The target is a GNAT family acetyltransferase from Butyrivibrio. Its site spans strands, loops and helices, mixing aromatic side chains with charged groups and accessible backbone.

Target sequence: MDDNIQDVRPIQKHTFFNFNHYNYGEAFFGSYKGMRYRLARDPLANVIFIPVDQRGEAKLVATVWPEPYAYGQTDPSKMTSCEFEFSEDGFDQAVSWFNDQYEQRIDEWNSDHSVLD

Our starting minibinder, 91 residues long: MKSMEEYAEELEKIKDAEELLKRIYEVLIEKARLKGKDTAPVDDMVAFLMGQYEEIKEAKKKGVPGTEEIFERFLEFAVIRFKIYWQHYSQ

Structure prediction before any mutation:
Amino acid sequence: MDDNIQDVRPIQKHTFFNFNHYNYGEAFFGSYKGMRYRLARDPLANVIFIPVDQRGEAKLVATVWPEPYAYGQTDPSKMTSCEFEFSEDGFDQAVSWFNDQYEQRIDEWNSDHSVLD
Amino acid sequence: MKSMEEYAEELEKIKDAEELLKRIYEVLIEKARLKGKDTAPVDDMVAFLMGQYEEIKEAKKKGVPGTEEIFERFLEFAVIRFKIYWQHYSQ
């Protein structure tokens, strides 16, 4: 397979920076055309006090939700999450999953959401 | 707007966490708005960073060793997160 062939997907892998970003106990928040998303290490609580090479087992957790509320304010029933291995392969799978969520539920993301309705 | 590098130099001089995060918020919100992009990710990122700062404050109250070094690293990583989000909003 030609290494220069690239899939044209709505959300590019480099948007999530790289896997090592999450190895440092990070989270990334973004959005694409009405779909809000989060990719993060789990667990995160107090992880910054543990040396990176001693932090133990973790997962990558991908979460998507619609407008209008931010992550901390959105009803959990409107969120969809999936766990992936804490690895380069899991990172690639999470990126693919975000694109699947966008493409498979596009009417949901494109709906007009008003806090006053 | 200034360049990302000019903002990063300004941010590196801020040693108060709340002041640093407020300034990061202001700059990224302006950037997102100028590009016509959704600003909610900036709200969420700043809330995440404030949560880490709260953990550091609790550790300082409890006398956890090495908290000062963790705090300095936190400030450095906040500027790195600024650069990541700046690039995200530059697309």
């Amino acid at each position: 397979m030609d290494d220069n062939i690239q899939d044209v997907r709505p959300i590019q892998k480099h948007t999530f920076f790289n896997f090592n970003h999450y190895n440092y106990g990070e989270a990334f928040f973004g959005s694409y055309k009405g779909m809000r998303y989060r990719l993060a290490r789990d667990p995160l609580a107090n992880v910054i006090f543990i040396p990176v090479d001693q932090r133990g087992e973790a997962k990558l957790v991908a979460t998507v939700w619609p407008e209008p509320y931010a992550y901390g304010q959105t009803d959990p029933s409107k969120m969809t999450s999936c766990e992936f291995e804490f690895s380069e392969d899991g990172f690639d799978q999470a990126v693919s999953w975000f694109n699947d969520q966008y493409e498979q539920r596009i009417d949901e993301w494109n709906s007009d959401h008003s806090v006053l309705d | 707007m200034k360049s990302m590098e000019e903002y990063a130099e300004e941010l590196e001089k801020i040693k108060d966490a709340e002041e640093l995060l407020k300034r990061i918020y202001e700059v990224l919100i302006e950037k997102a708005r100028l590009k016509g992009k959704d600003t909610a990710p900036v709200d969420d990122m700043v809330a995440f960073l404030m949560g880490q700062y709260e953990e550091i404050k609790e550790a300082k109250k409890k006398g956890v060793p090495g908290t000062e070094e963790i705090f300095e690293r936190f400030l450095e990583f906040a500027v790195i997160r600024f650069k990541i989000y700046w690039q995200h909003y530059s697309q």

Every structure and binding outcome here is a computer prediction, not a measurement. Each variant edits the best binder so far, called the parent.

## F48E

Binder F48, in helix 3, rests against target E26, A27, F29 and L44. Is F48E affinity-enhancing, affinity-reducing or neutral?

Prediction: Affinity-reducing. Glutamate keeps A27 and F29 and forms a salt bridge with target R38, but loses E26 and L44, while binder Q52 leaves target I48. The new charge pair apparently cannot replace the ring's packing.

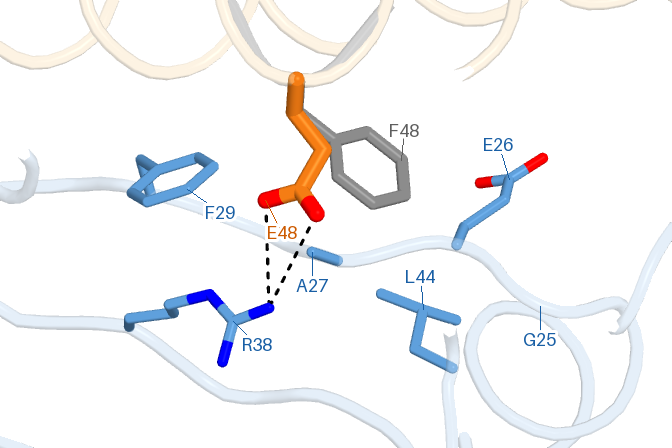
F48E, with the old side chain gray, the new one orange, and target residues including F29, R38 and L44 blue. Here and below, any dashes link polar atoms that lie close in one sampled model; the text follows the consensus of the predictions, so the two can differ.

## D44S

Binder D44, in helix 3, touches target F29, A70 and Y71 and hydrogen-bonds to the Y71 backbone. How should D44S rank against the parent?

Prediction: Far below it. Serine only grazes target A27 and F29, the binder shifts, and binder D38 loses target S31 and R36. Serine may be too short to hold the helix in place.

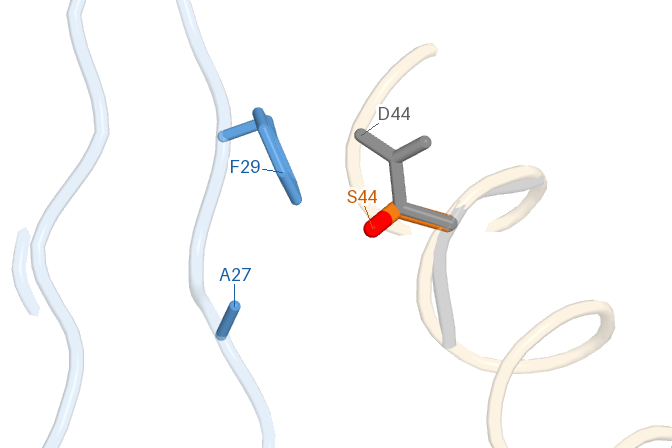
D44S near target A27 and F29, with the old binder laid onto the new pose.

## D38A

Binder D38, in a loop, hydrogen-bonds to target S31 and forms a salt bridge with R36, close to the like-charged E67. What is D38A likely to do to binding?

Prediction: Likely diminish it greatly. Alanine scarcely reaches S31 and E67, and R36 pairs with binder D44 instead. The lost polar bonds seem to outweigh any relief from repulsion.

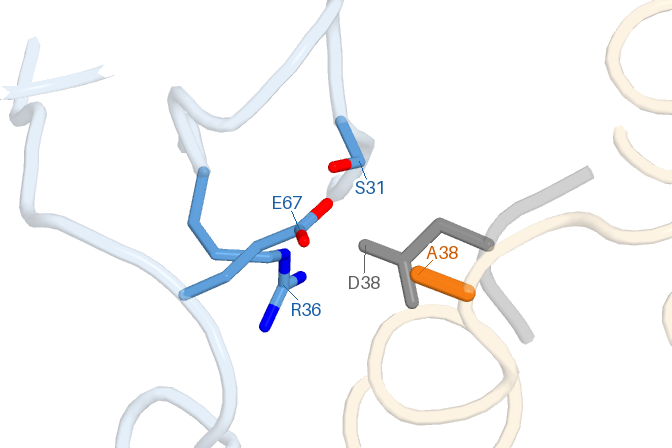
D38A beside target S31, R36 and E67.

## D44W

Return to binder D44, lying against target F29, A70 and Y71. How does D44W stack up against the parent?

Prediction: Far behind it. The binder cannot be placed reliably, so there are no new contacts to interpret. Plausibly, tryptophan is too bulky and cannot reproduce aspartate's backbone bond.

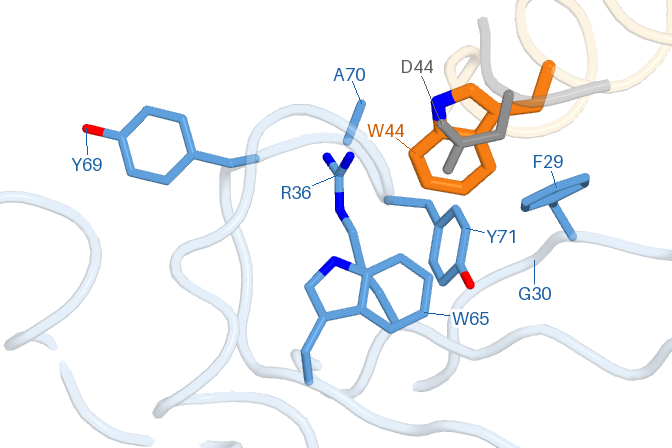
D44W among target F29, W65, A70 and Y71.

## E55K

Binder E55, in helix 3, touches target N46 and hydrogen-bonds to its backbone. Does E55K bind less well than the parent?

Prediction: Yes, less well. Lysine loses N46 and only brushes target A45 and F49. A carboxylate can accept a backbone hydrogen bond and lysine cannot, which may explain the loss.

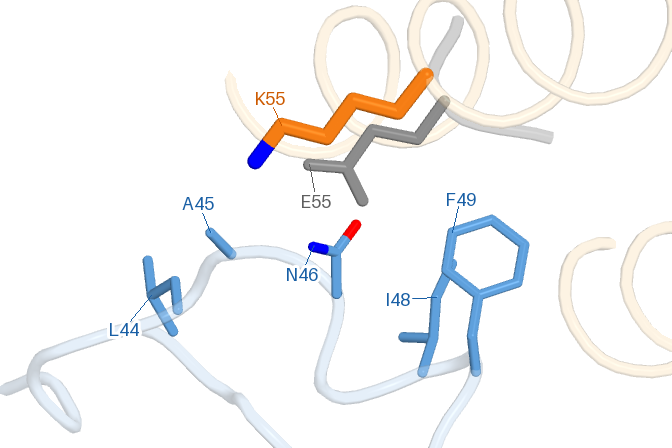
E55K near target A45, N46 and F49.

## F48V

Consider binder F48 again, spanning target E26, A27, F29 and L44. What is the consequence of F48V for target engagement?

Prediction: Probably much weaker engagement. Valine retains only F29. Binder A40 gains target A70, but binder H88 loses target F28. Together with F48E, this suggests that the position needs the ring's reach as well as its hydrophobicity.

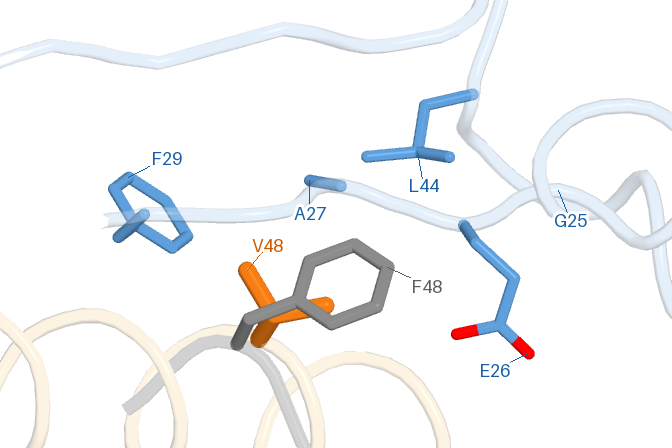
F48V with target E26, A27, F29 and L44.

## H88Y

Binder H88, in helix 4, leans on target F28. Would you classify H88Y as enhancing affinity, reducing it or neutral?

Prediction: Affinity-enhancing, and this variant becomes the parent. Tyrosine keeps F28, reaches target T15 and hydrogen-bonds to the backbone of target S31. Its longer, hydroxyl-tipped side chain may fit here better than histidine does.

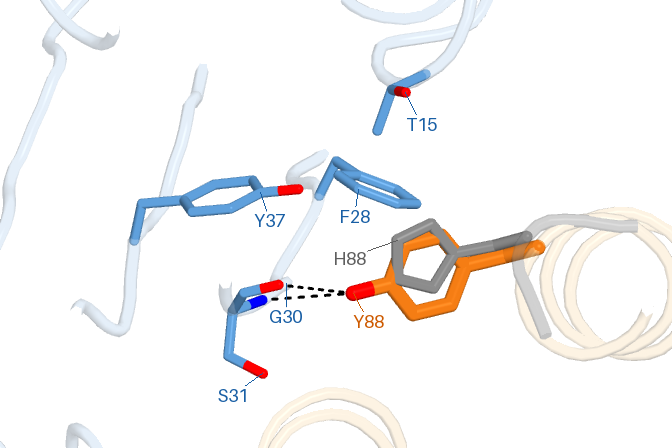
H88Y beside target T15, F28 and S31.

## Y85D

Binder Y85, in helix 4, lies against target F28 and F29 and hydrogen-bonds to the F29 backbone. Where should Y85D rank relative to the parent?

Prediction: Far below it. No dependable binding arrangement emerges. A short, charged side chain probably sacrifices ring packing and is costly to bury beside phenylalanines.

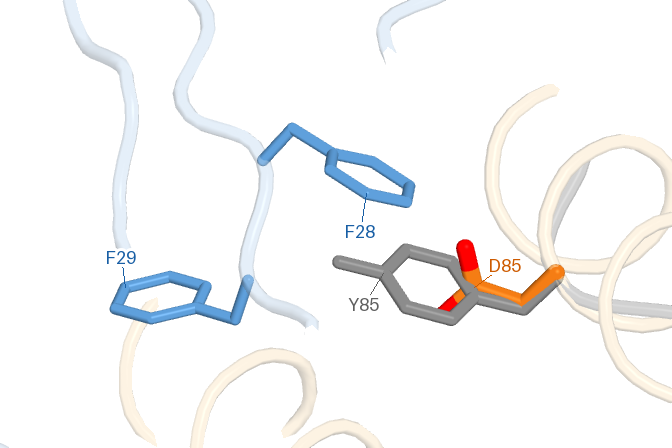
Y85D near target F28 and F29, with the variant laid onto the parent's pose.

## D44N

Binder D44 meets target F29, A70 and Y71, offering its carboxylate to the Y71 backbone. What is the similarly sized amide of D44N likely to do to binding?

Prediction: Likely diminish it greatly. The binder's placement becomes uncertain, so contacts cannot explain why. With serine and tryptophan also losing, both aspartate's shape and its charge appear to matter.

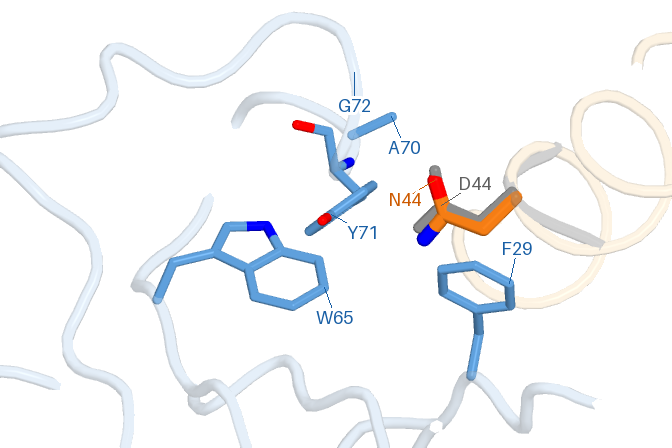
D44N near target F29, A70 and Y71, with the variant laid onto the parent's pose.

## Q52R

Binder Q52, in helix 3, touches target I48. How does Q52R compare with the parent on binding?

Prediction: Ahead of it, so the edit is kept. Arginine retains I48, adds target L44 and hydrogen-bonds to the backbones of target G25 and L44. Reaching that backbone with hydrogen-bond donors is the likely benefit.

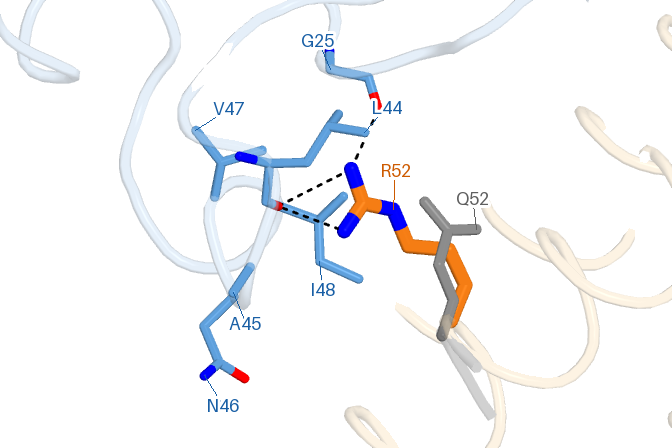
Q52R with target G25, L44 and I48.

## R81N

Binder R81, in helix 4, contacts target H21 and E26, forming a salt bridge with the latter. Does R81N bind less well than the parent?

Prediction: No, it binds better, and the edit carries forward. Asparagine hydrogen-bonds to E26, while binder F77 settles against target Y24 and E26. The smaller residue may let the helix sit more comfortably.

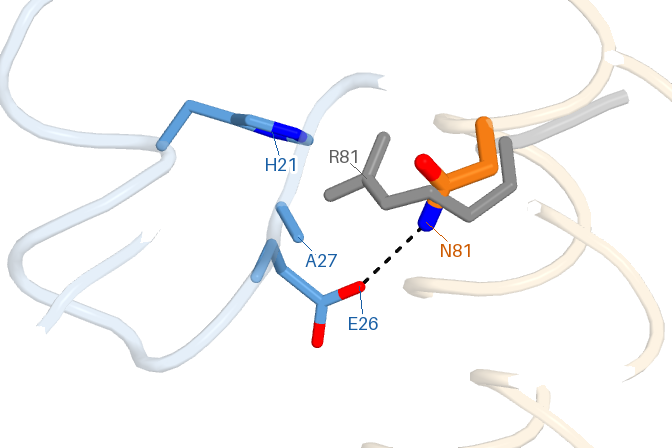
R81N beside target H21, E26 and A27.

## I70V

Binder I70, in helix 4, nestles against target I48 and F49. What follows for target engagement from I70V?

Prediction: Probably no change, and the parent stays. Valine keeps both partners, so isoleucine's extra carbon seems dispensable.

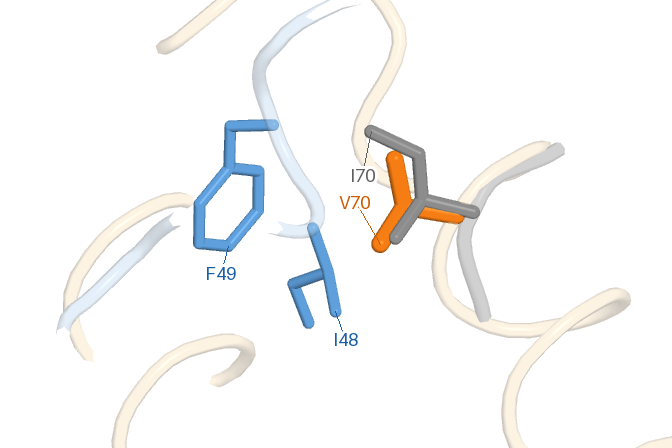
I70V with target I48 and F49.

## F77A

Binder F77, in helix 4, now contacts target Y24 and E26. Is F77A enhancing, reducing or neutral for affinity?

Prediction: Neutral, so F77 stays. Alanine only skims E26. Binder R52 trades its bond to the target L44 backbone for a salt bridge with E26, and binder E55 loses target F49. Either the ring contributes little or the rearrangement compensates.

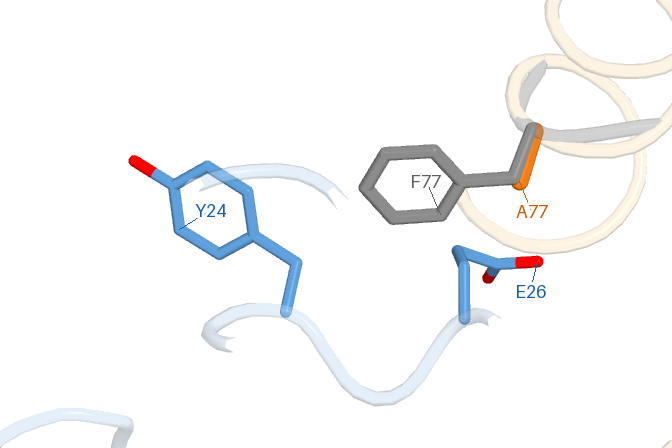
F77A near target Y24 and E26.

## Y88S

Binder Y88 touches target T15 and F28 and bonds to the S31 backbone. How should Y88S rank against the parent?

Prediction: Level with it, and the edit is not kept. Serine hardly reaches T15 or F28, and binder Y85 loses its packing against target F29. Binder Q91 gains a hydrogen bond to target H14, which may offset these losses. Tyrosine's advantage over histidine evidently does not make it essential.

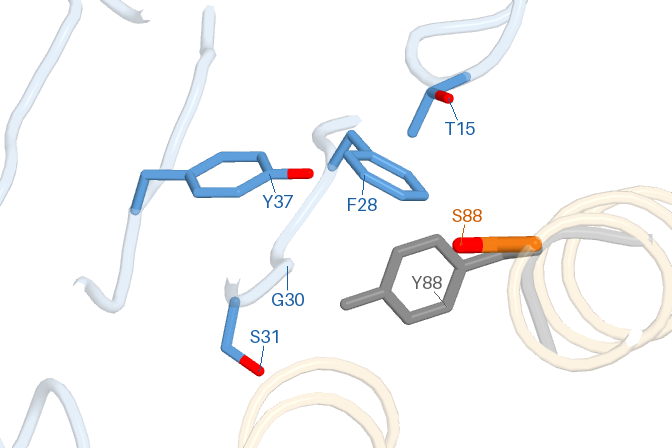
Y88S beside target T15, F28 and S31.

## Y85H

Binder Y85 sits against target F28 and F29, bonded to the F29 backbone. What is Y85H likely to do to binding?

Prediction: Likely nothing, so the parent stands. Histidine keeps the F28 contact and the backbone bond. Binder Y88 gains target G30, and binder R52 again swaps its L44 bond for an E26 salt bridge. Set against Y85D, this suggests that a hydrogen-bonding ring suffices.

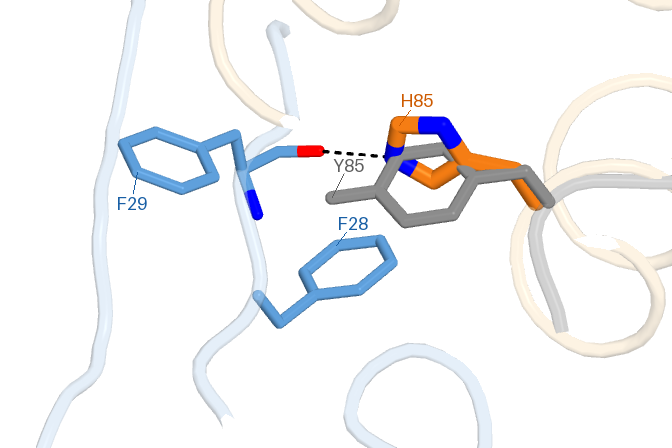
Y85H with target F28 and F29.

## R52Q

Binder R52 contacts target L44 and I48 and bonds to the G25 and L44 backbones. How does the reversal R52Q stack up against the parent?

Prediction: Roughly level, and R52 stays. Glutamine now hydrogen-bonds to the G25 backbone and to target E26, as it did not originally. The intervening R81N edit may have freed E26, so a residue's value can depend on its neighbours.

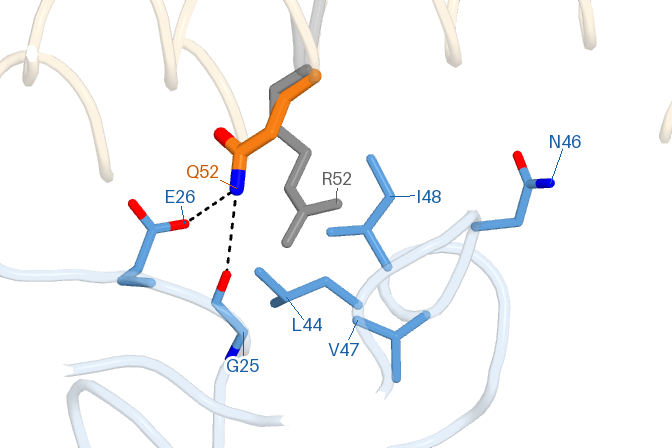
R52Q among target G25, E26, L44 and I48.

## The resulting design

The best design carries Q52R, R81N and H88Y, and is predicted to bind far better than the start, with a confidently modelled interface.

Its sequence: MKSMEEYAEELEKIKDAEELLKRIYEVLIEKARLKGKDTAPVDDMVAFLMGRYEEIKEAKKKGVPGTEEIFERFLEFAVINFKIYWQYYSQ

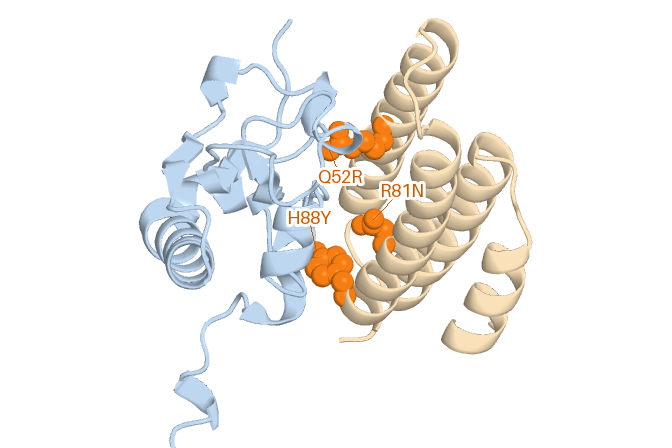
The whole complex, with the target pale blue, the binder pale orange, and the side chains from Q52R, R81N and H88Y as orange spheres.

So what does this target want from a binder? The predictions favor aspartate at binder position 38, facing target S31 and R36, and at 44, facing the Y71 backbone. Around target F28 and F29, they favor phenylalanine at binder 48 and a hydrogen-bonding ring, tyrosine or histidine, at 85. At binder 55, glutamate suits the target N46 backbone better than lysine.

They also prefer asparagine to arginine at binder 81 and tyrosine to histidine at 88, although serine does about as well as tyrosine. Position 52 suits a long hydrogen-bond donor: arginine or, once N81 is present, glutamine. Positions 70 and 77 tolerate smaller nonpolar residues.

They warn against replacing either aspartate, shrinking or charging F48, reversing the charge at 55, and putting aspartate at 85.